The target is the theta subunit of DNA polymerase III from Serratia: MSLYYRGYSGNYVGKLHADIAASCVAGKERLNLPVTPALVEAEQPEHLRRYFKQRLEHYRQVAQRLPPEKING

The starting binder is an antibody Fv with a heavy and a light chain: VH: QVQLQESGPGLVKPSETLSLTCTVSGFSVSDYGLHWVRQAPGKGLEWLGVIDDGGSTIYNTPFTSRLTISVDTSKNQFSLKLSSVTAADTAVYYCARDDYFSLEHWGQGTLVTVSS VL: EIVLTQSPDFQSVTPKEKVTITCRASQSVMFFLHWYQQKPDQSPKLLIKHISTLESGIPSRFSGSGSGTDFTLTINSLEAEDAATYYCQQSFSPSLTFGQGTKLEIK

Predicted structure:
């Protein structure tokens, strides 16, 4: 199994995609939208799952510091 | 301590290749994304590209045909080559280390002037 | 390409006053917006990452806010040493981009 995201080589893009996924989870949690963080984690390449969890905790903290947003589009 | 320092010729003739080296300490070039950014005199910051810890590169679109970023792990250095330079390539060139997709550590910068 | 547009390009400011600088992205960059300070003849210095997280050693008078496409850097009580050019940067795309810069000068 490749250590990198399929279809793109190198850790930079894999980590960027993991960061985006983590920030999306934190954003949904802040808005009380449905999300299952464990499923999102399992979608990450295995070698990036620890990284993903670290970034998720980071974005949860960032989301808590932001002002409330309206839920409607 | 994390340090980066650019080195190379300060004067390059038009149509030639600009070549710079970034020497780093306090970390291994094989462990981080490594960026080049430039700034023409009196102008803003322009991102040139990155080489990741696996050796893959992403270049800013205007530079894809002229730019090469490479790494030399035995010397703990990474480098930039920009071919076919013109006066528009005159700038201060910075190397920088990626930290969670922001650039936390920068070199001091080196001015490269393209002039005949 | 994600374009970042800062406002204003230039501002003459008085010490002790509150200063705001805005950055607008051409598409959402989520939390991936960062701020840098650059003083004359110096390298850029990271001030704030991910909208609002201050880097170690950055004075608490600096703060960041915003979401999605609209972001603000605030200096709550300007010091003379804050005269510099400020840049926003996005990392939502693998190709990084910077805003065009906002130059602050002391009146």
């Amino acid at each position: 199994m490749s250590l990198y995201y399929r279809g793109y080589s190198g850790n930079y893009v894999g980590k960027l995609h993991a960061d985006i996924a983590a920030s999306c989870v934190a954003g949904k949690e802040r808005l009380n939208l449905p999300v299952t963080p464990a499923l999102v984690e399992a979608e990450q390449p295995e070698h990036l799952r620890r990284y993903f969890k670290q970034r998720l905790e980071h974005y949860r903290q960032v989301a808590q510091r932001l002002p409330p947003e309206k839920i409607n589009g | 301590q994390v340090q980066l320092q650019e080195s190379g010729p300060g004067l390059v003739k038009p149509s030639e290749t600009l070549s710079l080296t970034c020497t780093v300490s306090g970390f291994s070039v094989s462990d981080y994304g490594l960026h080049w950014v430039r700034q023409a005199p009196g102008k803003g910051l322009e991102w040139l590209g990155v080489i990741d810890d696996g050796g893959s590169t992403i270049y800013n679109t205007p530079f894809t045909s002229r730019l090469t970023i490479s790494v030399d792990t035995s010397k703990n250095q990474f480098s930039l080559k920009l071919s076919s330079v013109t006066a528009a390539d005159t700038a201060v060139y910075y190397c920088a280390r990626d930290d969670y997709f922001s650039l936390e550590h920068w070199g001091q910068g080196t001015l490269v002037t393209v002039s005949s | 390409e994600i374009v970042l547009t800062q406002s204003p390009d230039f501002q003459s400011v008085t010490p002790k006053e509150k200063v705001t600088i805005t950055c607008r992205a051409s598409q959402s960059v989520m939390f991936f917006l960062h701020w840098y300070q650059q003083k004359p003849d110096q390298s850029p210095k990271l001030l704030i990452k991910h909208i609002s997280t201050l880097e170690s050693g950055i004075p608490s008078r600096f703060s960041g806010s915003g979401s999605g496409t609209d972001f603000t850097l605030t200096i709550n009580s300007l010091e003379a040493e804050d005269a510099a050019t400020y840049y926003c940067q996005q990392s939502f795309s693998p190709s990084l981009t910077f805003g065009q810069g906002t130059k602050l000068e002391i009146k």

The site is mostly helical. Target Y12 lies against heavy H35, V50, D52, I58 and F101, while the light chain covers target I20, S23 and Y59, and heavy Y100 reaches target Y51 and R55. Numbering is sequential along each chain and follows no antibody scheme. All structures and binding changes here are computed, with none measured in the lab.

The first candidate, heavy G33→D, gives a predicted gain in binding over the starting design. Glycine at this CDR-H1 position makes no steady contact. Aspartate rests against target Y12 and forms a salt bridge with target K15, so the gain plausibly comes from placing a negative charge beside a positive one. The swap is kept in the baseline, the best design so far, on which each candidate is built and against which it is judged.

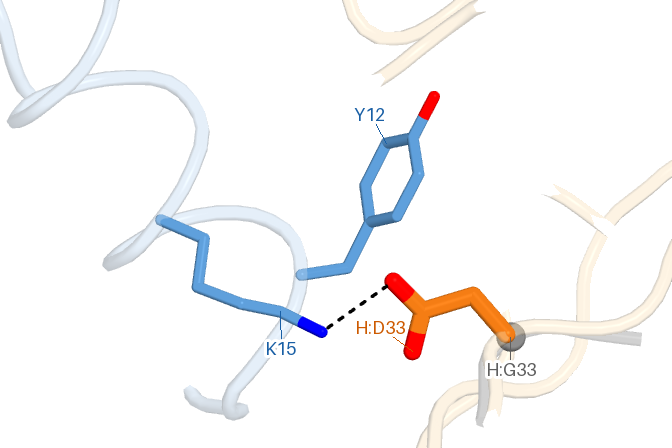
Heavy G33→D beside target Y12 and K15, with the old side chain in gray, the new one in orange and target residues in blue. Dashes in these pictures mark polar contacts in a single prediction; a bond that most other predictions lack is treated as absent in the text.

With heavy F101→Y/light L96→F, predicted binding worsens. In CDR-H3, tyrosine keeps the phenylalanine's contacts with target Y12, K15, L16 and D19, and adds hydrogen bonds to D19 and the backbone of K15 and L16. Light position 96, in CDR-L3, only grazes target Y12 either way. The contacts do not explain the loss, and neither swap can be blamed alone. Both are dropped.

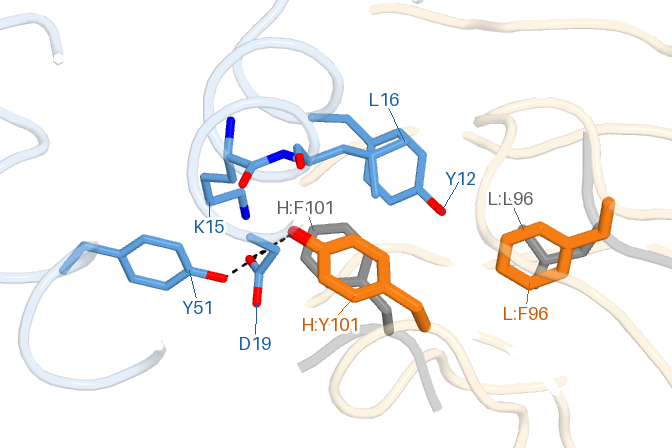
Heavy F101→Y/light L96→F with target Y12, K15, L16 and D19.

The expected consequence of heavy D52→R is greatly weakened binding. This CDR-H2 aspartate sits against target G10 and Y12 and hydrogen-bonds to the backbone of N11 and Y12. Arginine cannot be placed with confidence, but a long, positive side chain is probably a poor substitute for a short hydrogen-bond acceptor. The aspartate stays.

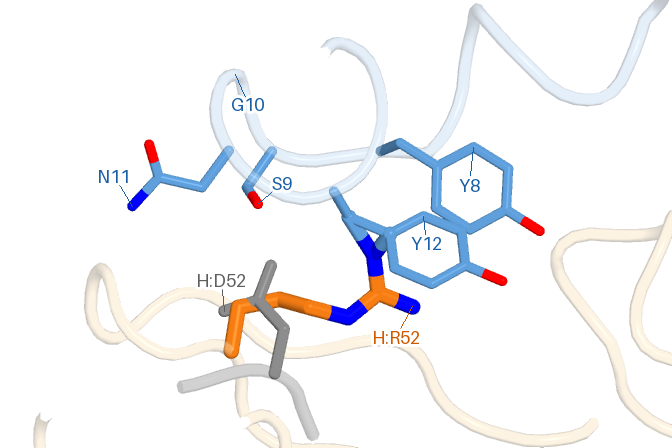
Heavy D52→R beside the target stretch from Y8 to Y12.

In the light F32→Y/S91→G candidate, modelled binding is far stronger than in the baseline. The CDR-L1 phenylalanine touches target D19, I20 and Y59. Tyrosine lies against target L16, D19 and I20, and hydrogen-bonds to D19 and the I20 backbone. Light position 91, in CDR-L3, just brushes target L16 before and after.

The pose also shifts: heavy D98 gains a hydrogen bond to target Y12, and light M30 leaves target S23 and C24. The new hydroxyl is an attractive explanation, but glycine may help the loop settle, so the credit belongs to the pair. Both enter the baseline.

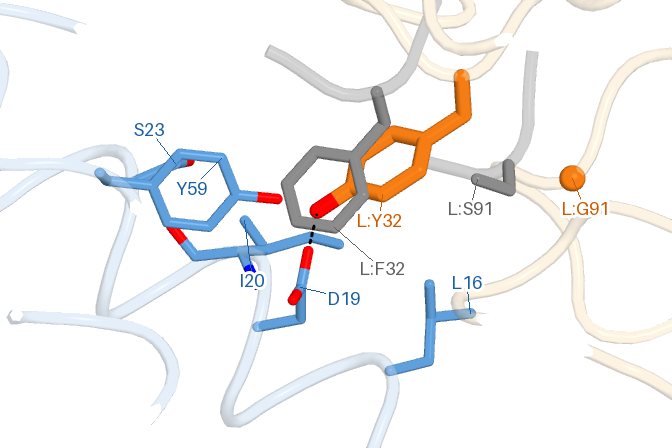
Light F32→Y/S91→G with target L16, D19, I20, S23 and Y59.

Applied to this baseline, heavy S56→A is predicted to be neutral for binding. Serine and alanine both skim target G10 from CDR-H2, which suggests that the hydroxyl does little here. Serine is retained.

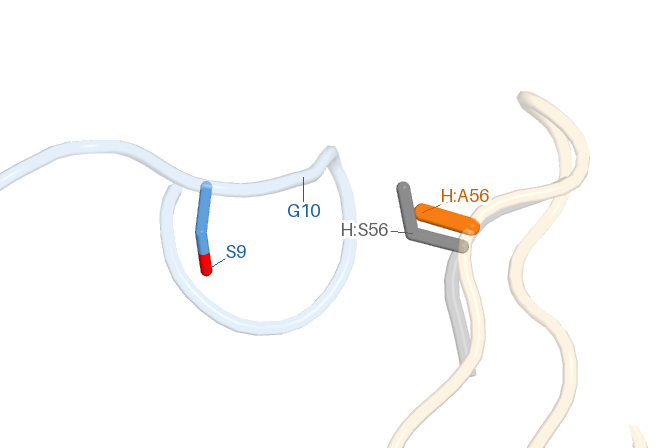
Heavy S56→A near target S9 and G10.

The computed outcome for light P94→M, set against the baseline, is a wash. The CDR-L3 proline contacts target V13 and L16, whereas methionine contacts Y8 and V13, and heavy D98 loses its hydrogen bond to target Y12. One nonpolar contact seems to stand in for another, and the swap is not kept.

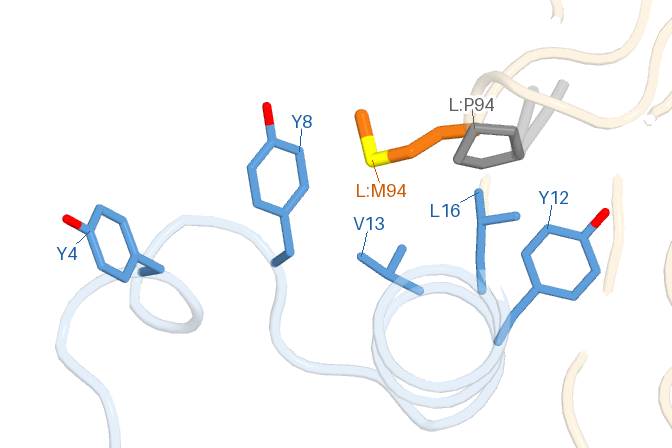
Light P94→M with target Y8, Y12, V13 and L16.

Predicted binding holds with heavy D98→S. The CDR-H3 aspartate hydrogen-bonds to target Y12, which the shorter serine hardly reaches. That bond therefore appears to add little, perhaps because it only repays the cost of taking a charged group out of water. The baseline is unchanged.

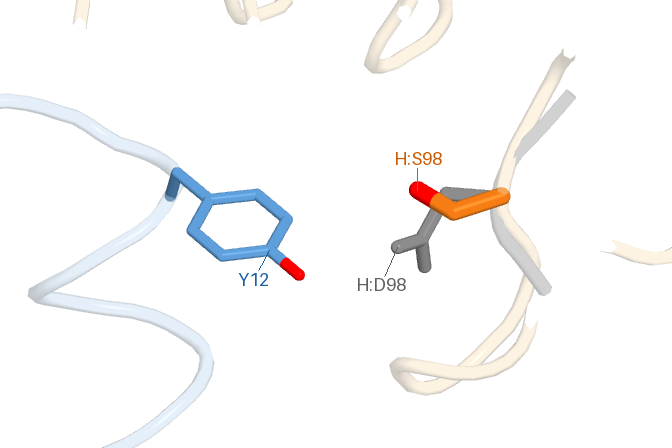
Heavy D98→S beside target Y12.

Heavy S56→T has the modelled effect of preserving binding. Threonine's extra methyl group turns a glancing touch on target G10 into a firmer one, but that seems too small an addition to matter. Serine again remains.

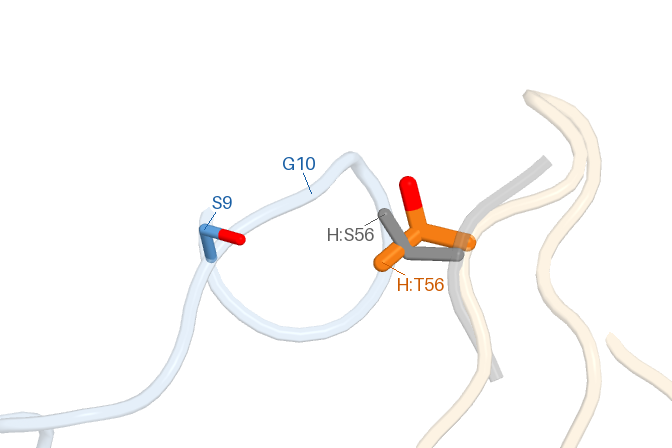
Heavy S56→T near target S9 and G10.

Light F31→H is predicted to be beneficial for binding. Phenylalanine in CDR-L1 leans on target S23 and Y59. Histidine gives up S23 but stays against Y59 and hydrogen-bonds to it. A ring with polar nitrogens likely suits a tyrosine neighbour, since it can engage both the ring and the hydroxyl. This swap joins the baseline.

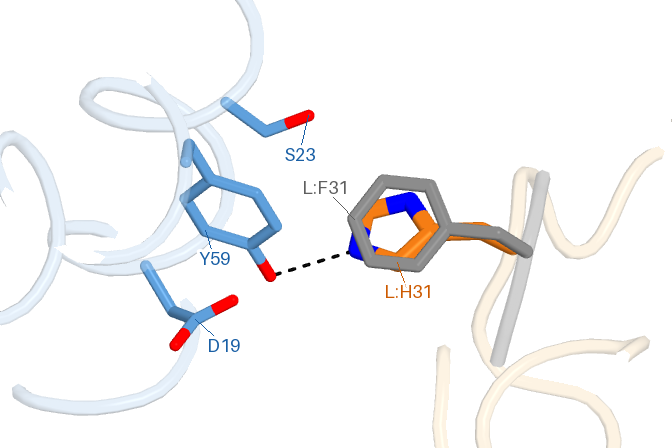
Light F31→H with target D19, S23 and Y59.

For heavy F101→I, the predicted result relative to the baseline is a loss. Phenylalanine spans target Y12, K15, L16 and D19, while isoleucine reaches only L16 and D19. Both are hydrophobic, so the ring's breadth along the target helix is probably what counts. Phenylalanine is kept.

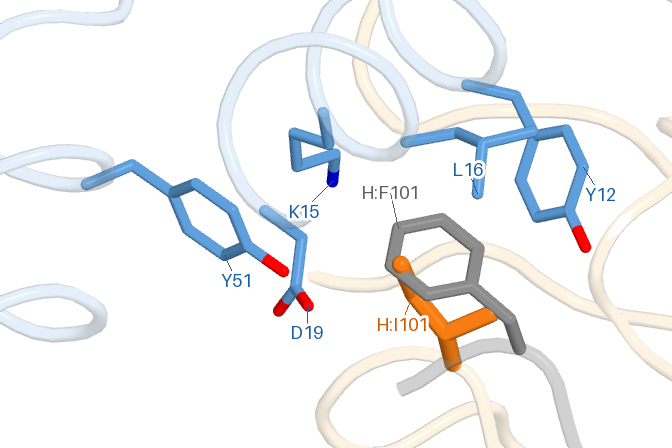
Heavy F101→I with target Y12, K15, L16 and D19.

Binding with heavy S56→N/D98→L is expected to worsen sharply. Asparagine settles against target G10, which serine only skimmed, and leucine replaces the hydrogen bond to target Y12 with a nonpolar contact. The pose shifts, and Y12 loses heavy D33, H35 and V50 while meeting light G91 and P94. Disturbing the seat of this tyrosine may be the cause, though this candidate cannot separate the two swaps. Neither is carried forward.

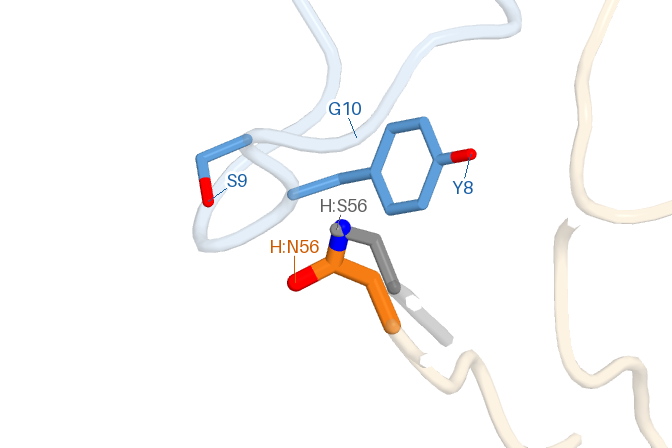
Heavy S56→N near target Y8, S9 and G10.

The computed consequence of light P94→F is preserved binding. The ring keeps proline's contact with target V13 and trades L16 for Y5 and Y12. As with methionine, a larger side chain finds different neighbours without evident benefit, so proline stays.

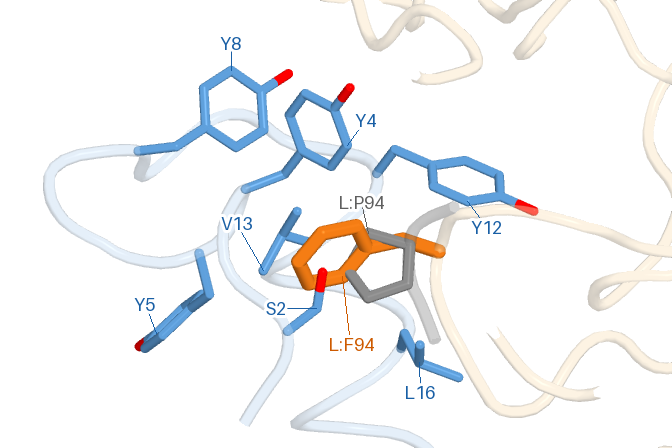
Light P94→F with target Y5, Y12, V13 and L16.

In the light Y32→V candidate, the predicted hold on the target is far weaker than in the baseline. Valine scarcely reaches target I20, losing the tyrosine's packing across L16, D19 and I20 along with its hydrogen bonds. New contacts elsewhere, including light H31 with target S23, do not compensate. Reach and a polar tip may both matter, and tyrosine remains.

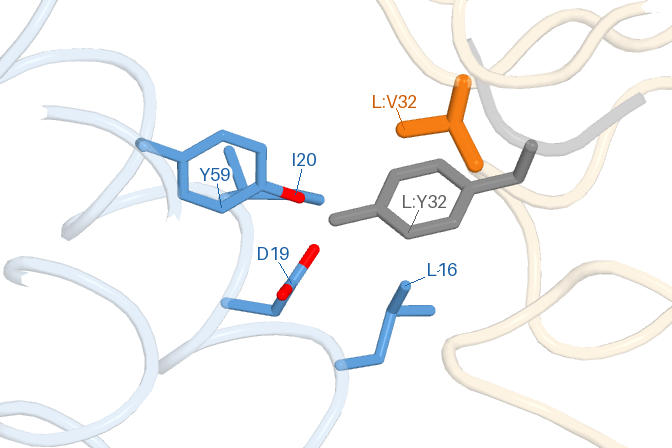
Light Y32→V with target L16, D19, I20 and Y59.

On this binder, heavy Y100→F is expected to be neutral. The CDR-H3 tyrosine lies against target Y51 and R55, and phenylalanine keeps only R55. The hydroxyl and the Y51 contact thus look dispensable, but the baseline stays as it is.

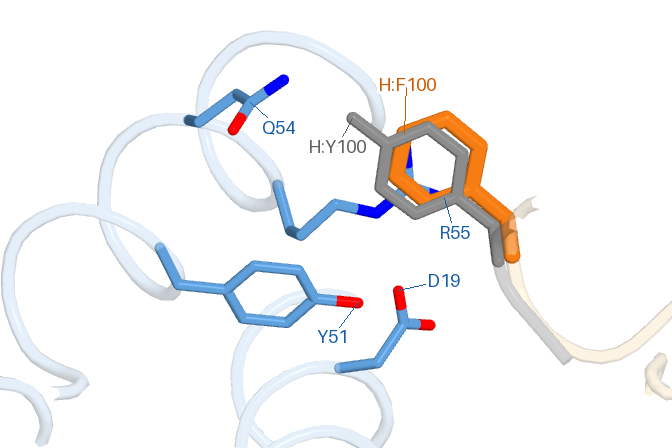
Heavy Y100→F with target Y51, Q54 and R55.

Compared with the baseline, heavy D98→L alone comes out as a loss in modelled binding. Leucine presses on target Y12 in place of the hydrogen bond, and heavy H35 and light L96 lose touch with that tyrosine. Since serine gave up the same bond harmlessly, crowding by a branched, nonpolar side chain is the likelier cause. The larger drop alongside heavy S56→N suggests that asparagine adds harm in that pairing. Leucine is set aside.

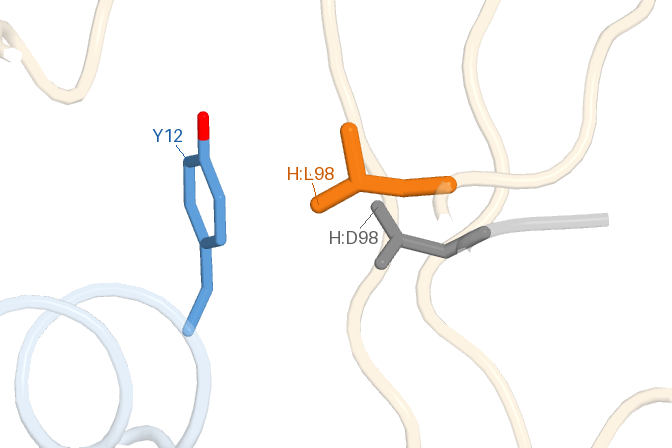
Heavy D98→L beside target Y12.

With heavy D52→Q/D53→Y, predicted binding falls steeply. In CDR-H2, glutamine keeps a hydrogen bond to the backbone of target Y12 but loses the one to N11. Tyrosine hardly meets target N11, giving up aspartate's hydrogen bond there and its salt bridge with target K15. The pose shifts, and heavy D33, H35 and V50 part from target Y12. The short acidic pair probably helps position this loop, although each swap's share is unknown. Both are discarded.

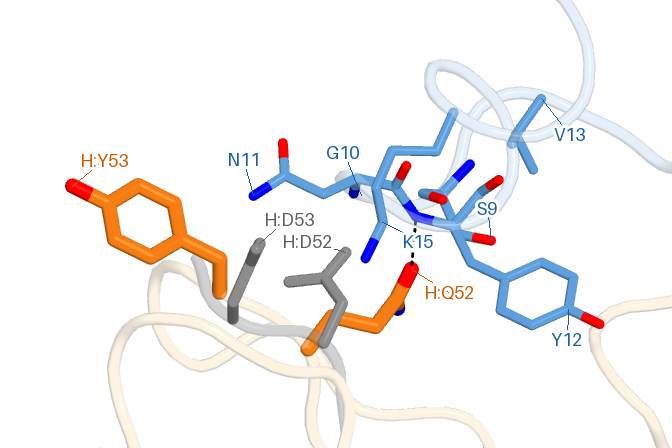
Heavy D52→Q/D53→Y with target G10, N11, Y12 and K15.

The best design overall carries heavy G33→D and light F31→H/F32→Y/S91→G. Its interface is modelled with confidence, and it is predicted to bind far better than the start: VH: QVQLQESGPGLVKPSETLSLTCTVSGFSVSDYDLHWVRQAPGKGLEWLGVIDDGGSTIYNTPFTSRLTISVDTSKNQFSLKLSSVTAADTAVYYCARDDYFSLEHWGQGTLVTVSS VL: EIVLTQSPDFQSVTPKEKVTITCRASQSVMHYLHWYQQKPDQSPKLLIKHISTLESGIPSRFSGSGSGTDFTLTINSLEAEDAATYYCQQGFSPSLTFGQGTKLEIK

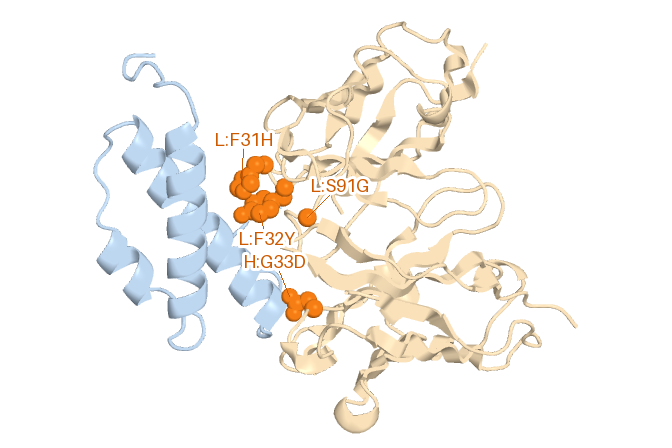
The whole final complex, with the target in pale blue, the binder in pale orange and side chains that differ from the start as orange spheres.

The predictions favor a binder that cradles target Y12 with heavy H35, V50 and I58 and sets short acidic side chains around it: heavy D33 and D53 facing target K15, and heavy D52 on the backbone of target N11 and Y12. Along the helix bearing target L16, D19 and I20, they favor broad rings, with phenylalanine at heavy 101 and a hydrogen-bonding tyrosine at light 32, here accompanied by light G91. Beside target Y59, they prefer the polar ring of histidine at light 31.

There is latitude, without predicted gain, for alanine or threonine at heavy 56, serine at heavy 98, phenylalanine at heavy 100 and larger nonpolar residues at light 94. The predictions argue against bulkier replacements for the heavy 52 and 53 pair, leucine at heavy 98, smaller aliphatic residues at heavy 101 or light 32, and the combination heavy F101→Y/light L96→F, despite its extra hydrogen bonds.